# Reading a nanobody interface with a SprT-like protein

Target, an Actinomycetes SprT-like domain-containing protein (possibly just one domain of it): MDLHDAQRLARELMAEHGLDGWRFRFDRARRRAGVCRHDRREIGLSAPLTALYSEADVRETLLHEIAHALVGAKHGHDAVWRATAVRIGASGRRLVSDEAPRVEGDWVGTCPAGHRVTRFRRPARPQACARCSSTFDPRFLLTWTHRGVPVPGLSRLPDGGAGAGAPGRAGPLDPQAVRPGERLRVTVPGRYEGVVGVVVRRGRTRFHLDVPGGLLTVPFAGVERAP

Starting nanobody: QVQLVESGGGSVQAGGSLRLSCAASGYTDGVLYMGWFRQAPGKEREGVAALDLIFDHTYYADSVKGRFTVSLDNAKNTVYLQMNSLKPEDTALYYCAATTQLIKDPLAPSSYEYWGQGTQVTVSA

Co-folded model of the target and the binder:
């Protein structure tokens, strides 16, 4: 949602529900969508998360926090809070949908086995997935992006040479170019390795594949295009 | 309250470089934008460079594009202005500014709530 529109919506909803003495503010929180600060009489939204959310998600978050302001600081997500939240038009749920976009750390490392790590700072050197191996194993080298932009210097070994990773032979799959109905092969070691699925949708960090036996969620780096 | 402390000003010959620093303290979690501004004698205060801390977008006045670089060290809550290829026309008092408000023009001085005391930059011909 456009942040100026979200600010306008927040002030309109706060006025509608009798919070004229309260202020609205954005902050840079990346792990919580909204906040009610009773000591400051403040309703807050995460600017990064709000930018990724739909208007409906932002409205839900605002009504959630407005409900906290209305019932007072002694109520958490209890029955009093929930009744107020539903009365003013919120769902009464505590959490934003699991399908909502998430703000990740600026540095995202993806393992070929489907494990994902995030860092808020640039990694000092190439890293391998510790979950796949207790020792450094170059088969599980993390592929790094910074704000969705590939960082090749961290995604390969310094002395790897021009072997199987040579540029221009077969580039990495661009997750943003994958459409529903396309066929992907799972490359993650384990039960589903080599299984071909049809893309149902692209999640934030994972594809949702229709495979034999059900719906499989696979990290972007854990697949390749299938013929 | 946000407090801003500038450093790194001084005198340099034309073609030289300086690096300005602005350390932010206090309520920094709500800071959405930080910027560098300058005021030459007899002129109005003008935007030089700014950083959107939400999306890490950078903004530059046309007069400094390609010469100046703004950057952030999140661990130190410090914004830097790297000034290269300095010209006599860059001589001014340089201010760091911050705001907790959503703004439309990151280079407009009127958009900013908190100001440092300024650091002098003098560029000799």
């Amino acid at each position: 949602m456009d942040l100026h529109d979200a600010q306008r919506l927040a002030r309109e909803l706060m006025a509608e529900h009798g919070l004229d003495g309260w202020r609205f503010r954005f902050d840079r929180a990346r792990r919580r969508a909204g906040v009610c600060r009773h000591d400051r009489r403040e309703i807050g939204l995460s600017a990064p998360l709000t930018a990724l959310y739909s208007e409906a998600d932002v409205r839900e978050t605002l009504l959630h926090e407005i409900a906290h302001a209305l019932v007072g600081a002694k109520h958490g997500h209890d029955a009093v809070w929930r009744a107020t939240a539903v009365r003013i038009g919120a769902s009464g749920r505590r959490l934003v949908s699991d399908e909502a976009p998430r703000v990740e750390g600026d540095w995202v490392g993806t393992c070929p086995a489907g494990h994902r790590v995030t860092r808020f700072r640039r990694p000092a050197r190439p890293q391998a997935c510790a979950r796949c191996s207790s020792t450094f194993d170059p088969r599980f080298l993390l592929t790094w992006t910074h704000r969705g932009v590939p960082v090749p210097g961290l995604s390969r070994l310094p002395d790897g040479g021009a072997g199987a990773g040579a540029p221009g032979r077969a580039g990495p799959l661009d997750p943003q170019a994958v459409r529903p109905g396309e066929r992907l092969r799972v490359t993650v070691p384990g039960r589903y390795e080599g299984v071909v699925g049809v893309v149902v949708r692209r999640g934030r960090t994972r594809f949702h594949l229709d495979v034999p036996g059900g719906l499989l969620t696979v990290p972007f780096a854990g697949v390749e295009r299938a013929p | 309250q946000v407090q801003l402390v500038e450093s790194g000003g001084g005198s340099v010959q034309a073609g030289g470089s300086l690096r300005l620093s602005c350390a932010a303290s206090g309520y920094t979690d709500g800071v959405l934008y930080m910027g560098w501004f300058r005021q030459a004698p007899g002129k109005e205060r003008e935007g030089v460079a700014a950083l959107d801390l939400i999306f890490d977008h950078t903004y530059y006045a046309d007069s400094v594009k390609g010469r100046f670089t703004v950057s952030l060290d999140n661990a130190k809550n410090t914004v830097y202005l790297q000034m290269n290829s300095l010209k006599p026309e860059d001589t001014a008092l340089y201010y760091c500014a911050a705001t907790t408000q959503l703004i439309k023009d990151p280079l407009a001085p009127s958009s900013y709530e908190y100001w440092g005391q300024g650091t002098q930059v003098t560029v000799s011909a």

The target site combines a largely nonpolar patch around Leu3, Phe26, Ala47, Pro48 and Ala51 with a charged region, where Arg25, Arg28, Arg30, Arg37 and Arg40 accompany Asp27 and Glu42. The nanobody meets it with all three binding loops, CDR1, CDR2 and CDR3.

All structures and binding outcomes here are computed estimates, with no measurement behind them. Each candidate is built from and compared with the reference, the best design so far, initially the starting nanobody. Numbering runs sequentially along each chain and follows no antibody scheme. Residues belong to the binder unless identified as the target's.

## CDR1 and CDR2 around target Arg28

Asp29 in CDR1 grazes target Asp27 and Arg28, and Leu53 in CDR2 rests against that arginine. Evaluate glutamine in place of Asp29 with isoleucine in place of Leu53: is the predicted binder better, worse or equivalent?

Prediction: Worse, so the reference stays. Gln29 forms a backbone-to-backbone hydrogen bond with target Arg28, and Ile53 and Ile54 both lie against that residue, but Val31 loses its hydrogen bond to it. That loss, or removing a negative charge near arginines, may outweigh the gains.

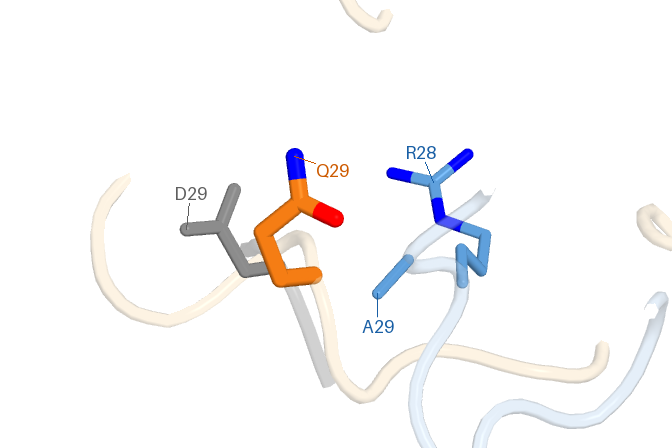
Glutamine in place of Asp29 beside target Arg28 and Ala29, with the old side chain gray, the new one orange and target residues blue. Dashes in these pictures mark polar contacts in a single prediction; the text counts only contacts that most of the models share.

Leu32 in CDR1 contacts target Phe26 and Asp27, Ile54 in CDR2 covers target Leu3, Ala47 and Pro48, and Lys104 in CDR3 meets target His4. Might poorer binding be expected with glycine in place of Asp29, phenylalanine in place of Leu32, and leucine in place of both Ile54 and Lys104?

Prediction: Yes, far poorer, and the edits are dropped. No reliable binding arrangement emerges. Positions 32 and 54 stay hydrophobic, so shape may matter there, although any of the four edits could be responsible.

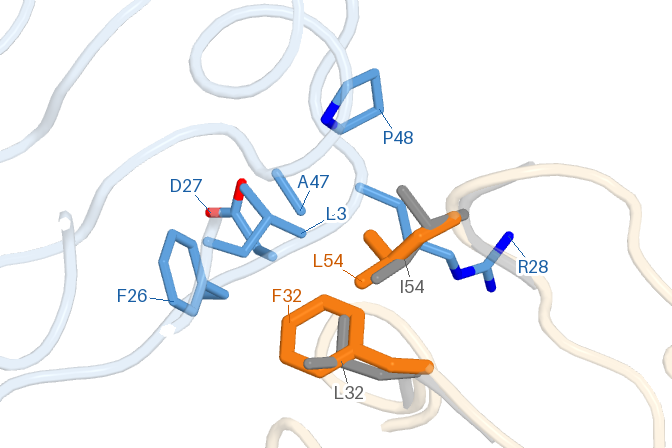
Leucine in place of Ile54 and phenylalanine in place of Leu32, overlaid on the reference pose with target Leu3, Phe26, Ala47 and Pro48.

Val31 in CDR1 makes a backbone hydrogen bond to target Arg28. Is binding predicted to strengthen or weaken with tyrosine in place of Val31 plus three edits to packing residues: arginine in place of Leu32, valine in place of Leu53 and aspartate in place of Ile54?

Prediction: It weakens greatly, and the reference stands. The candidate cannot be placed with confidence. Burying charges against nonpolar surface costs them their surrounding water, which plausibly contributes.

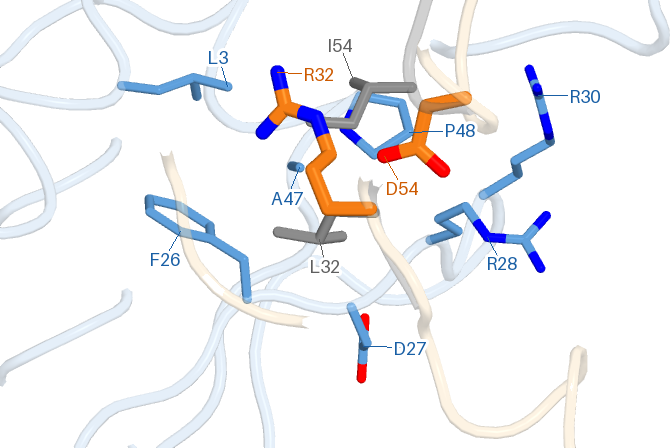
Arginine in place of Leu32 and aspartate in place of Ile54, overlaid on the reference pose with target Leu3, Phe26, Asp27 and Pro48.

Tyr27 in CDR1 only brushes target Arg37 and Arg40, much as Asp29 brushes target Asp27 and Arg28. Is modelled binding worse or better with arginine in place of Tyr27 and glutamate in place of Asp29?

Prediction: Neither; it is about unchanged, and the candidate is not adopted. The nanobody shifts, Arg27 lies against target Arg40, and Glu29 bonds backbone to backbone with target Arg28. Repulsion between arginines, and Leu32 losing contact with target Asp27, may offset these additions.

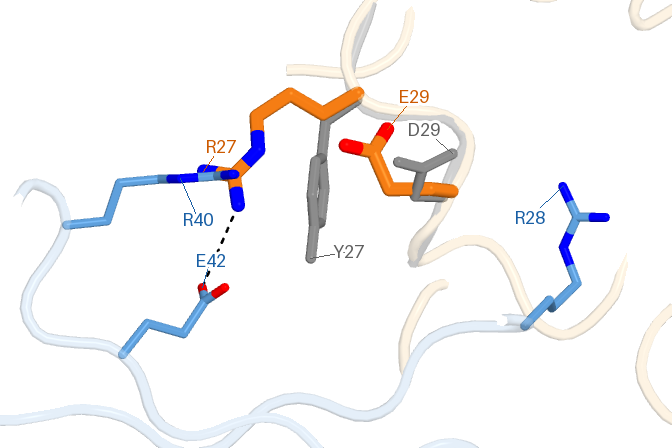
Arginine in place of Tyr27 and glutamate in place of Asp29 near target Arg28, Arg40 and Glu42, with the old binder overlaid on the new pose.

## The target's Leu3 and Phe26 patch and its surroundings

Leu32 sits against target Phe26 and Asp27, while Ile103 in CDR3 just reaches target His4. True or false: serine in place of Leu32 with glutamate in place of Ile103 changes predicted binding very little?

Prediction: False; binding deteriorates sharply, and neither edit is kept. There is no dependable pose to inspect. Small, polar serine probably cannot cover the target's aromatic ring as leucine does, though the glutamate may also matter.

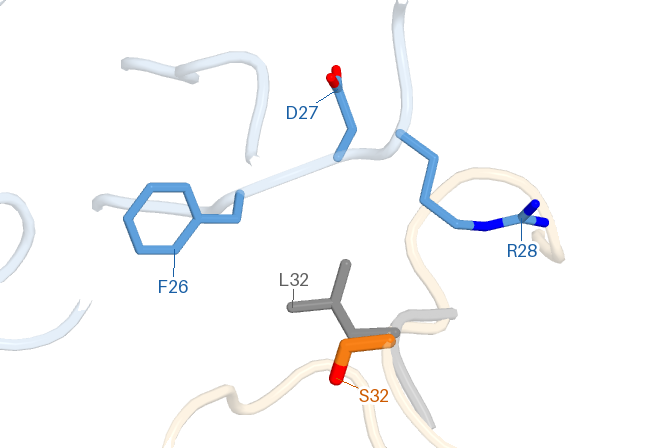
Serine in place of Leu32, overlaid on the reference pose with target Phe26, Asp27 and Arg28.

Leu102 in CDR3 nestles among target Leu3, His4, Gln7 and Phe26, sharing that phenylalanine with Leu32. Evaluate tyrosine in place of Leu32 with phenylalanine in place of Leu102: is a better, worse or equivalent binder expected?

Prediction: A much worse binder, which is set aside. Its placement is uncertain. Rigid aromatic rings may fit poorly into spaces that accommodate leucine.

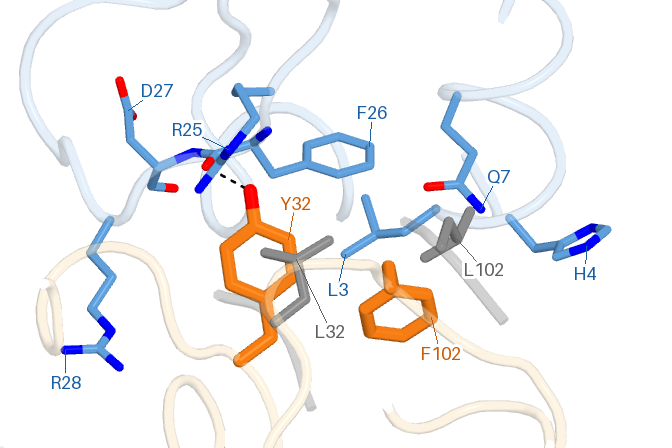
Phenylalanine in place of Leu102 and tyrosine in place of Leu32, near target Leu3, His4, Gln7 and Phe26.

Tyr27 and Asp29 make only glancing contact with the target's arginine-rich region. Might isoleucine in place of Tyr27 with arginine in place of Asp29 be expected to give poorer binding?

Prediction: Yes, poorer binding is expected, so the reference remains. No trustworthy pose is found. Turning position 29 from negative to positive could create repulsion from the target's arginines, but that edit is not isolated.

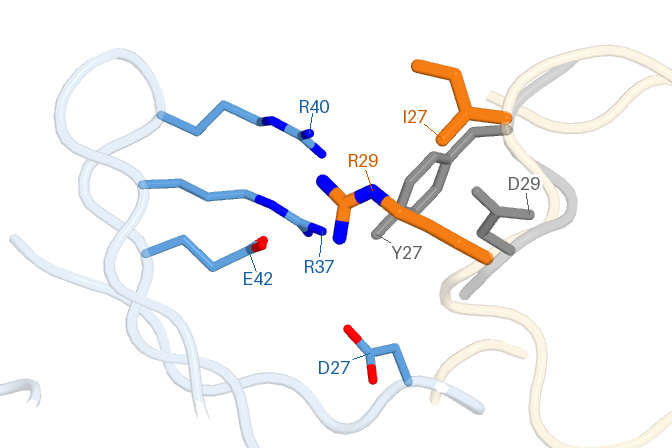
Arginine in place of Asp29 and isoleucine in place of Tyr27, overlaid on the reference pose with target Asp27, Arg37, Arg40 and Glu42.

Ile54 and Leu102 reach target Leu3 and its neighbors from different loops. Is glutamate in place of Ile54 with valine in place of Leu102 predicted to strengthen or weaken binding?

Prediction: To weaken it severely, and both edits are discarded. The new contacts cannot be read reliably. Glutamate brings charge to a nonpolar surface, and the shorter valine may leave a gap.

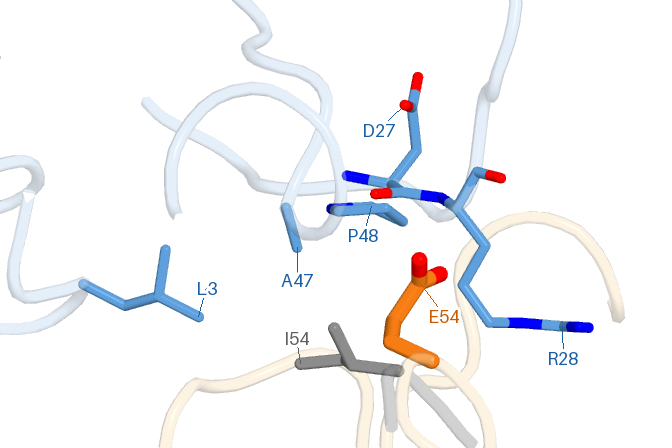
Glutamate in place of Ile54, overlaid on the reference pose with target Leu3, Ala47 and Pro48.

Thr28 in CDR1 makes a backbone hydrogen bond to target Arg28, while Leu102 occupies the patch by target Phe26. True or false: glutamine in place of Thr28 with serine in place of Leu102 leaves computed binding nearly unchanged?

Prediction: False; binding falls steeply, and the reference holds. The candidate has no convincing pose. Lost hydrophobic packing at 102 is a likely cause, since a backbone bond depends less on side-chain identity.

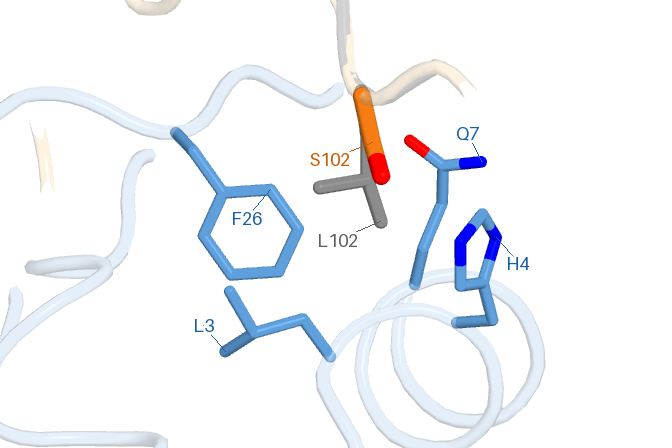
Serine in place of Leu102, overlaid on the reference pose with target Leu3, His4, Gln7 and Phe26.

## CDR1 along the target's charged strands

Tyr27 skims target Arg37 and Arg40, Thr28 bonds to target Arg28, and Gly30 lightly touches target Phe26 and Asp27. Asp52 in CDR2 has no consistent contact. Is predicted binding worse or better with arginine in place of Tyr27, valine in place of both Thr28 and Gly30, and asparagine in place of Asp52?

Prediction: Better, and all four edits enter the reference. Arg27 forms a salt bridge with target Glu42 and rests against target Arg40, despite the like charges there and on target Arg37. Asp29 gains a salt bridge with target Arg37, Val28 keeps the backbone bond, and Leu32 loses contact with target Asp27. Val30 touches the target only lightly, and Asn52 has no steady partner. The new charge pairs plausibly help, but no single edit earns the credit, especially as Arg27 also appears in the earlier, roughly equivalent candidate.

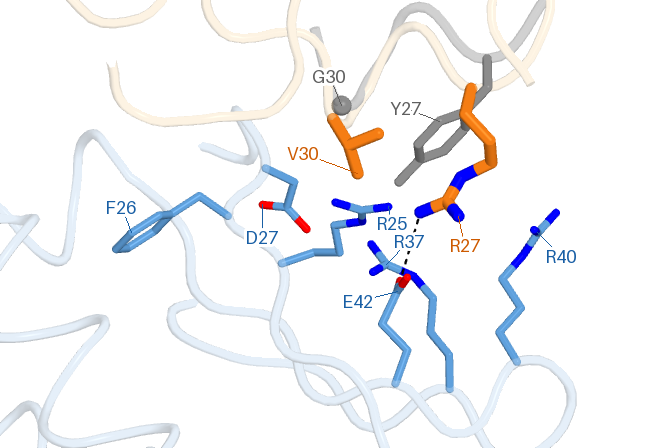
Arginine in place of Tyr27 and valine in place of Gly30, near target Arg25, Phe26, Arg37, Arg40 and Glu42.

Asp29 now pairs with target Arg37 and bonds to the backbone of target Arg28, but lies near the negative charge of target Asp27. Pro106 in CDR3 makes no lasting contact. Evaluate glutamate in place of Asp29 with leucine in place of Pro106: is the modelled binder better, worse or equivalent?

Prediction: Better, and both edits are carried forward. Glu29 keeps the backbone bond but loses both the salt bridge and the close approach to target Asp27. Arg27 comes near another like charge, target Arg25, and Leu106 has no stable contact. Eased repulsion between acids or an altered CDR3 shape might help, but the contacts do not settle it.

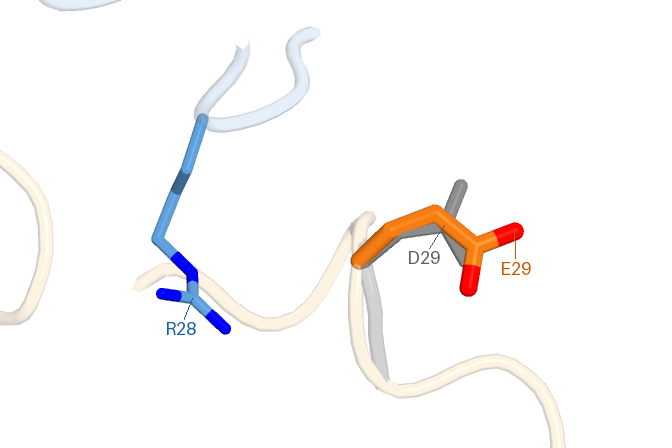
Glutamate in place of Asp29 beside target Arg28, with the old binder overlaid on the new pose.

Glu29 and Leu53 both engage target Arg28, through a backbone bond and packing respectively. Might histidine in place of Glu29 with tryptophan in place of Leu53 be expected to bind more poorly?

Prediction: Yes, much more poorly, so neither is retained. The pose shifts, yet both interactions persist, leaving the drop unexplained by contacts. Lost negative charge and tryptophan's bulk are possible causes.

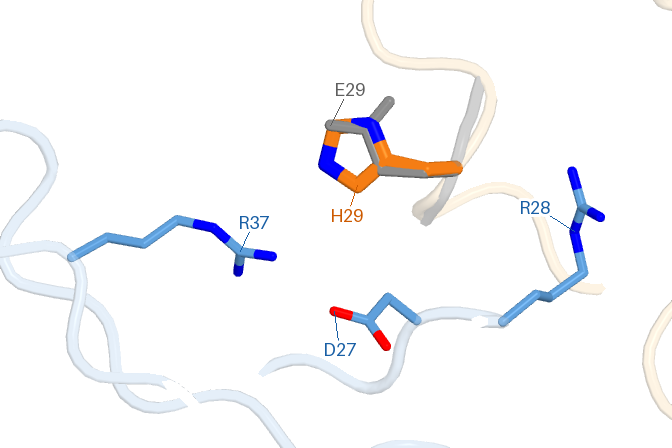
Histidine in place of Glu29 near target Asp27, Arg28 and Arg37, with the old binder overlaid on the new pose.

## CDR2 and CDR3, from rim to center

In CDR2, His57 has no regular target contact, and Thr58 only grazes target Arg147. Is glutamate in place of both His57 and Thr58 predicted to strengthen or weaken binding?

Prediction: To strengthen it, and this candidate becomes the reference. The nanobody shifts and Val30 settles against target Arg25, but neither glutamate makes a steady contact. Longer-range attraction to the arginine-rich target is one possible explanation.

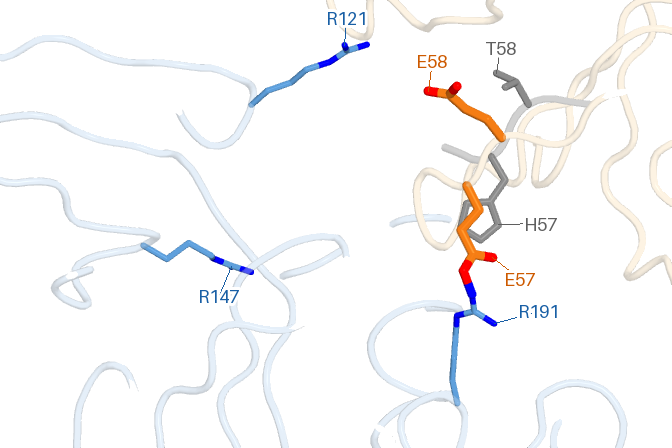
Glutamate in place of both His57 and Thr58, with target Arg121, Arg147 and Arg191.

Leu53 still leans on target Arg28, and Leu102 on target Leu3, His4, Gln7 and Phe26. Is computed binding worse or better with isoleucine in place of Leu53 and aspartate in place of Leu102?

Prediction: Far worse, and the reference is unchanged. No well-defined complex emerges. Burying aspartate's charge in leucine's spot is probably costly, although isoleucine at 53 also appears in an earlier weaker candidate.

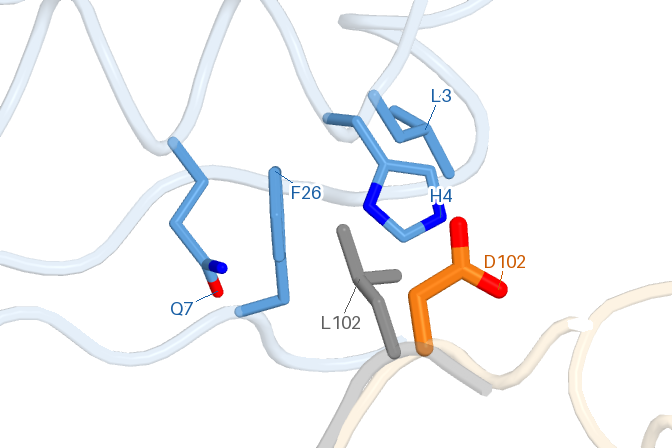
Aspartate in place of Leu102, overlaid on the reference pose with target Leu3, His4, Gln7 and Phe26.

Arg27 pairs with target Glu42, Glu29 bonds to target Arg28, Ile54 covers target Leu3, Ala47 and Pro48, and Glu57 lacks a steady partner. True or false: predicted binding changes very little with asparagine in place of Arg27, arginine in place of Glu29, tryptophan in place of Ile54 and tyrosine in place of Glu57?

Prediction: False; it deteriorates greatly, and the edits are dropped. With the pose in doubt, a lost salt bridge, less favorable charge and crowding at 54 all remain possibilities.

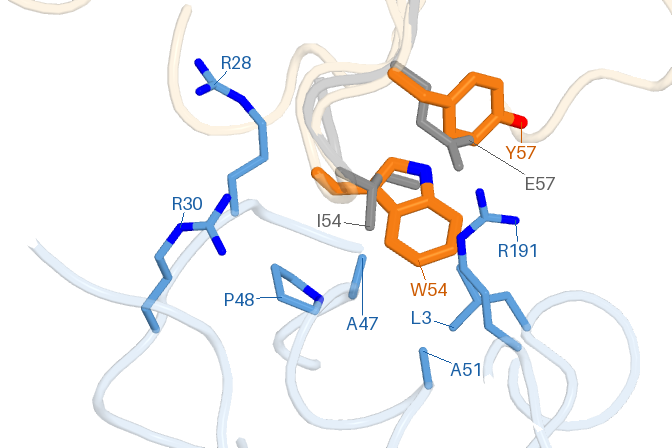
Tryptophan in place of Ile54 and tyrosine in place of Glu57, overlaid on the reference pose with target Leu3, Arg30, Ala47, Pro48 and Arg191.

Val31 holds its backbone bond to target Arg28, and Leu102 its place beside target Leu3 and Phe26. Evaluate tryptophan in place of Val31 with lysine in place of Leu102: is the predicted binder better, worse or equivalent?

Prediction: Far worse, so the reference stays. The model offers no secure placement. Lysine may bury a charge, while tryptophan may distort CDR1.

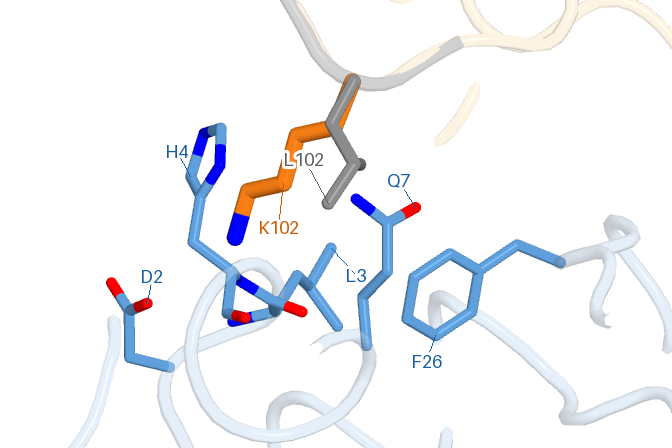
Lysine in place of Leu102, overlaid on the reference pose with target Asp2, Leu3, His4, Gln7 and Phe26.

## The whole interface

The best design overall: QVQLVESGGGSVQAGGSLRLSCAASGRVEVVLYMGWFRQAPGKEREGVAALNLIFDEEYYADSVKGRFTVSLDNAKNTVYLQMNSLKPEDTALYYCAATTQLIKDLLAPSSYEYWGQGTQVTVSA

It carries Arg27, Val28, Glu29, Val30, Asn52, Glu57, Glu58 and Leu106, and is predicted to bind far better than the start. Its confidently modelled interface also includes Phe55 against target Ala51, a salt bridge from Asp56 to target Arg30, and a hydrogen bond from Thr100 to target Arg25.

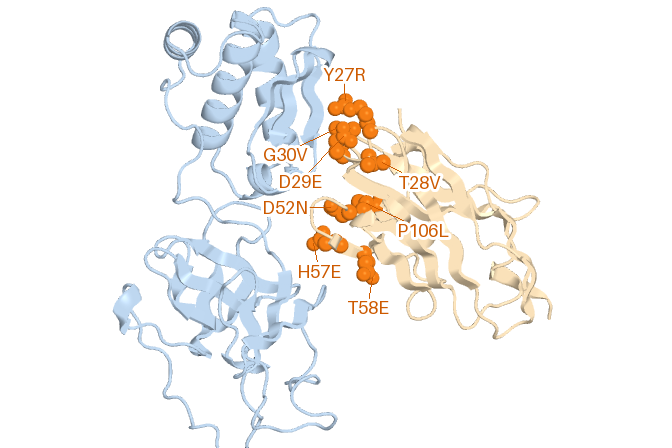
The final complex, with the target pale blue, the binder pale orange and side chains that differ from the start as orange spheres.

The predictions favor keeping medium-sized aliphatic side chains at the center: Leu32 on target Phe26, Leu53 on target Arg28, Ile54 on target Leu3, Ala47 and Pro48, and Leu102 among target Leu3, His4, Gln7 and Phe26. Around them, they favor CDR1 backbone hydrogen bonds to target Arg28, an arginine at 27 able to reach target Glu42, and acidic side chains at 29 and along 56 to 58.

Because every candidate combines edits, preferences at single positions remain inferences. With that limit, the predictions argue against charged, small polar or bulky aromatic replacements in the aliphatic center, against assuming that even a similar hydrophobic residue will fit there, and against removing the negative charge at 29.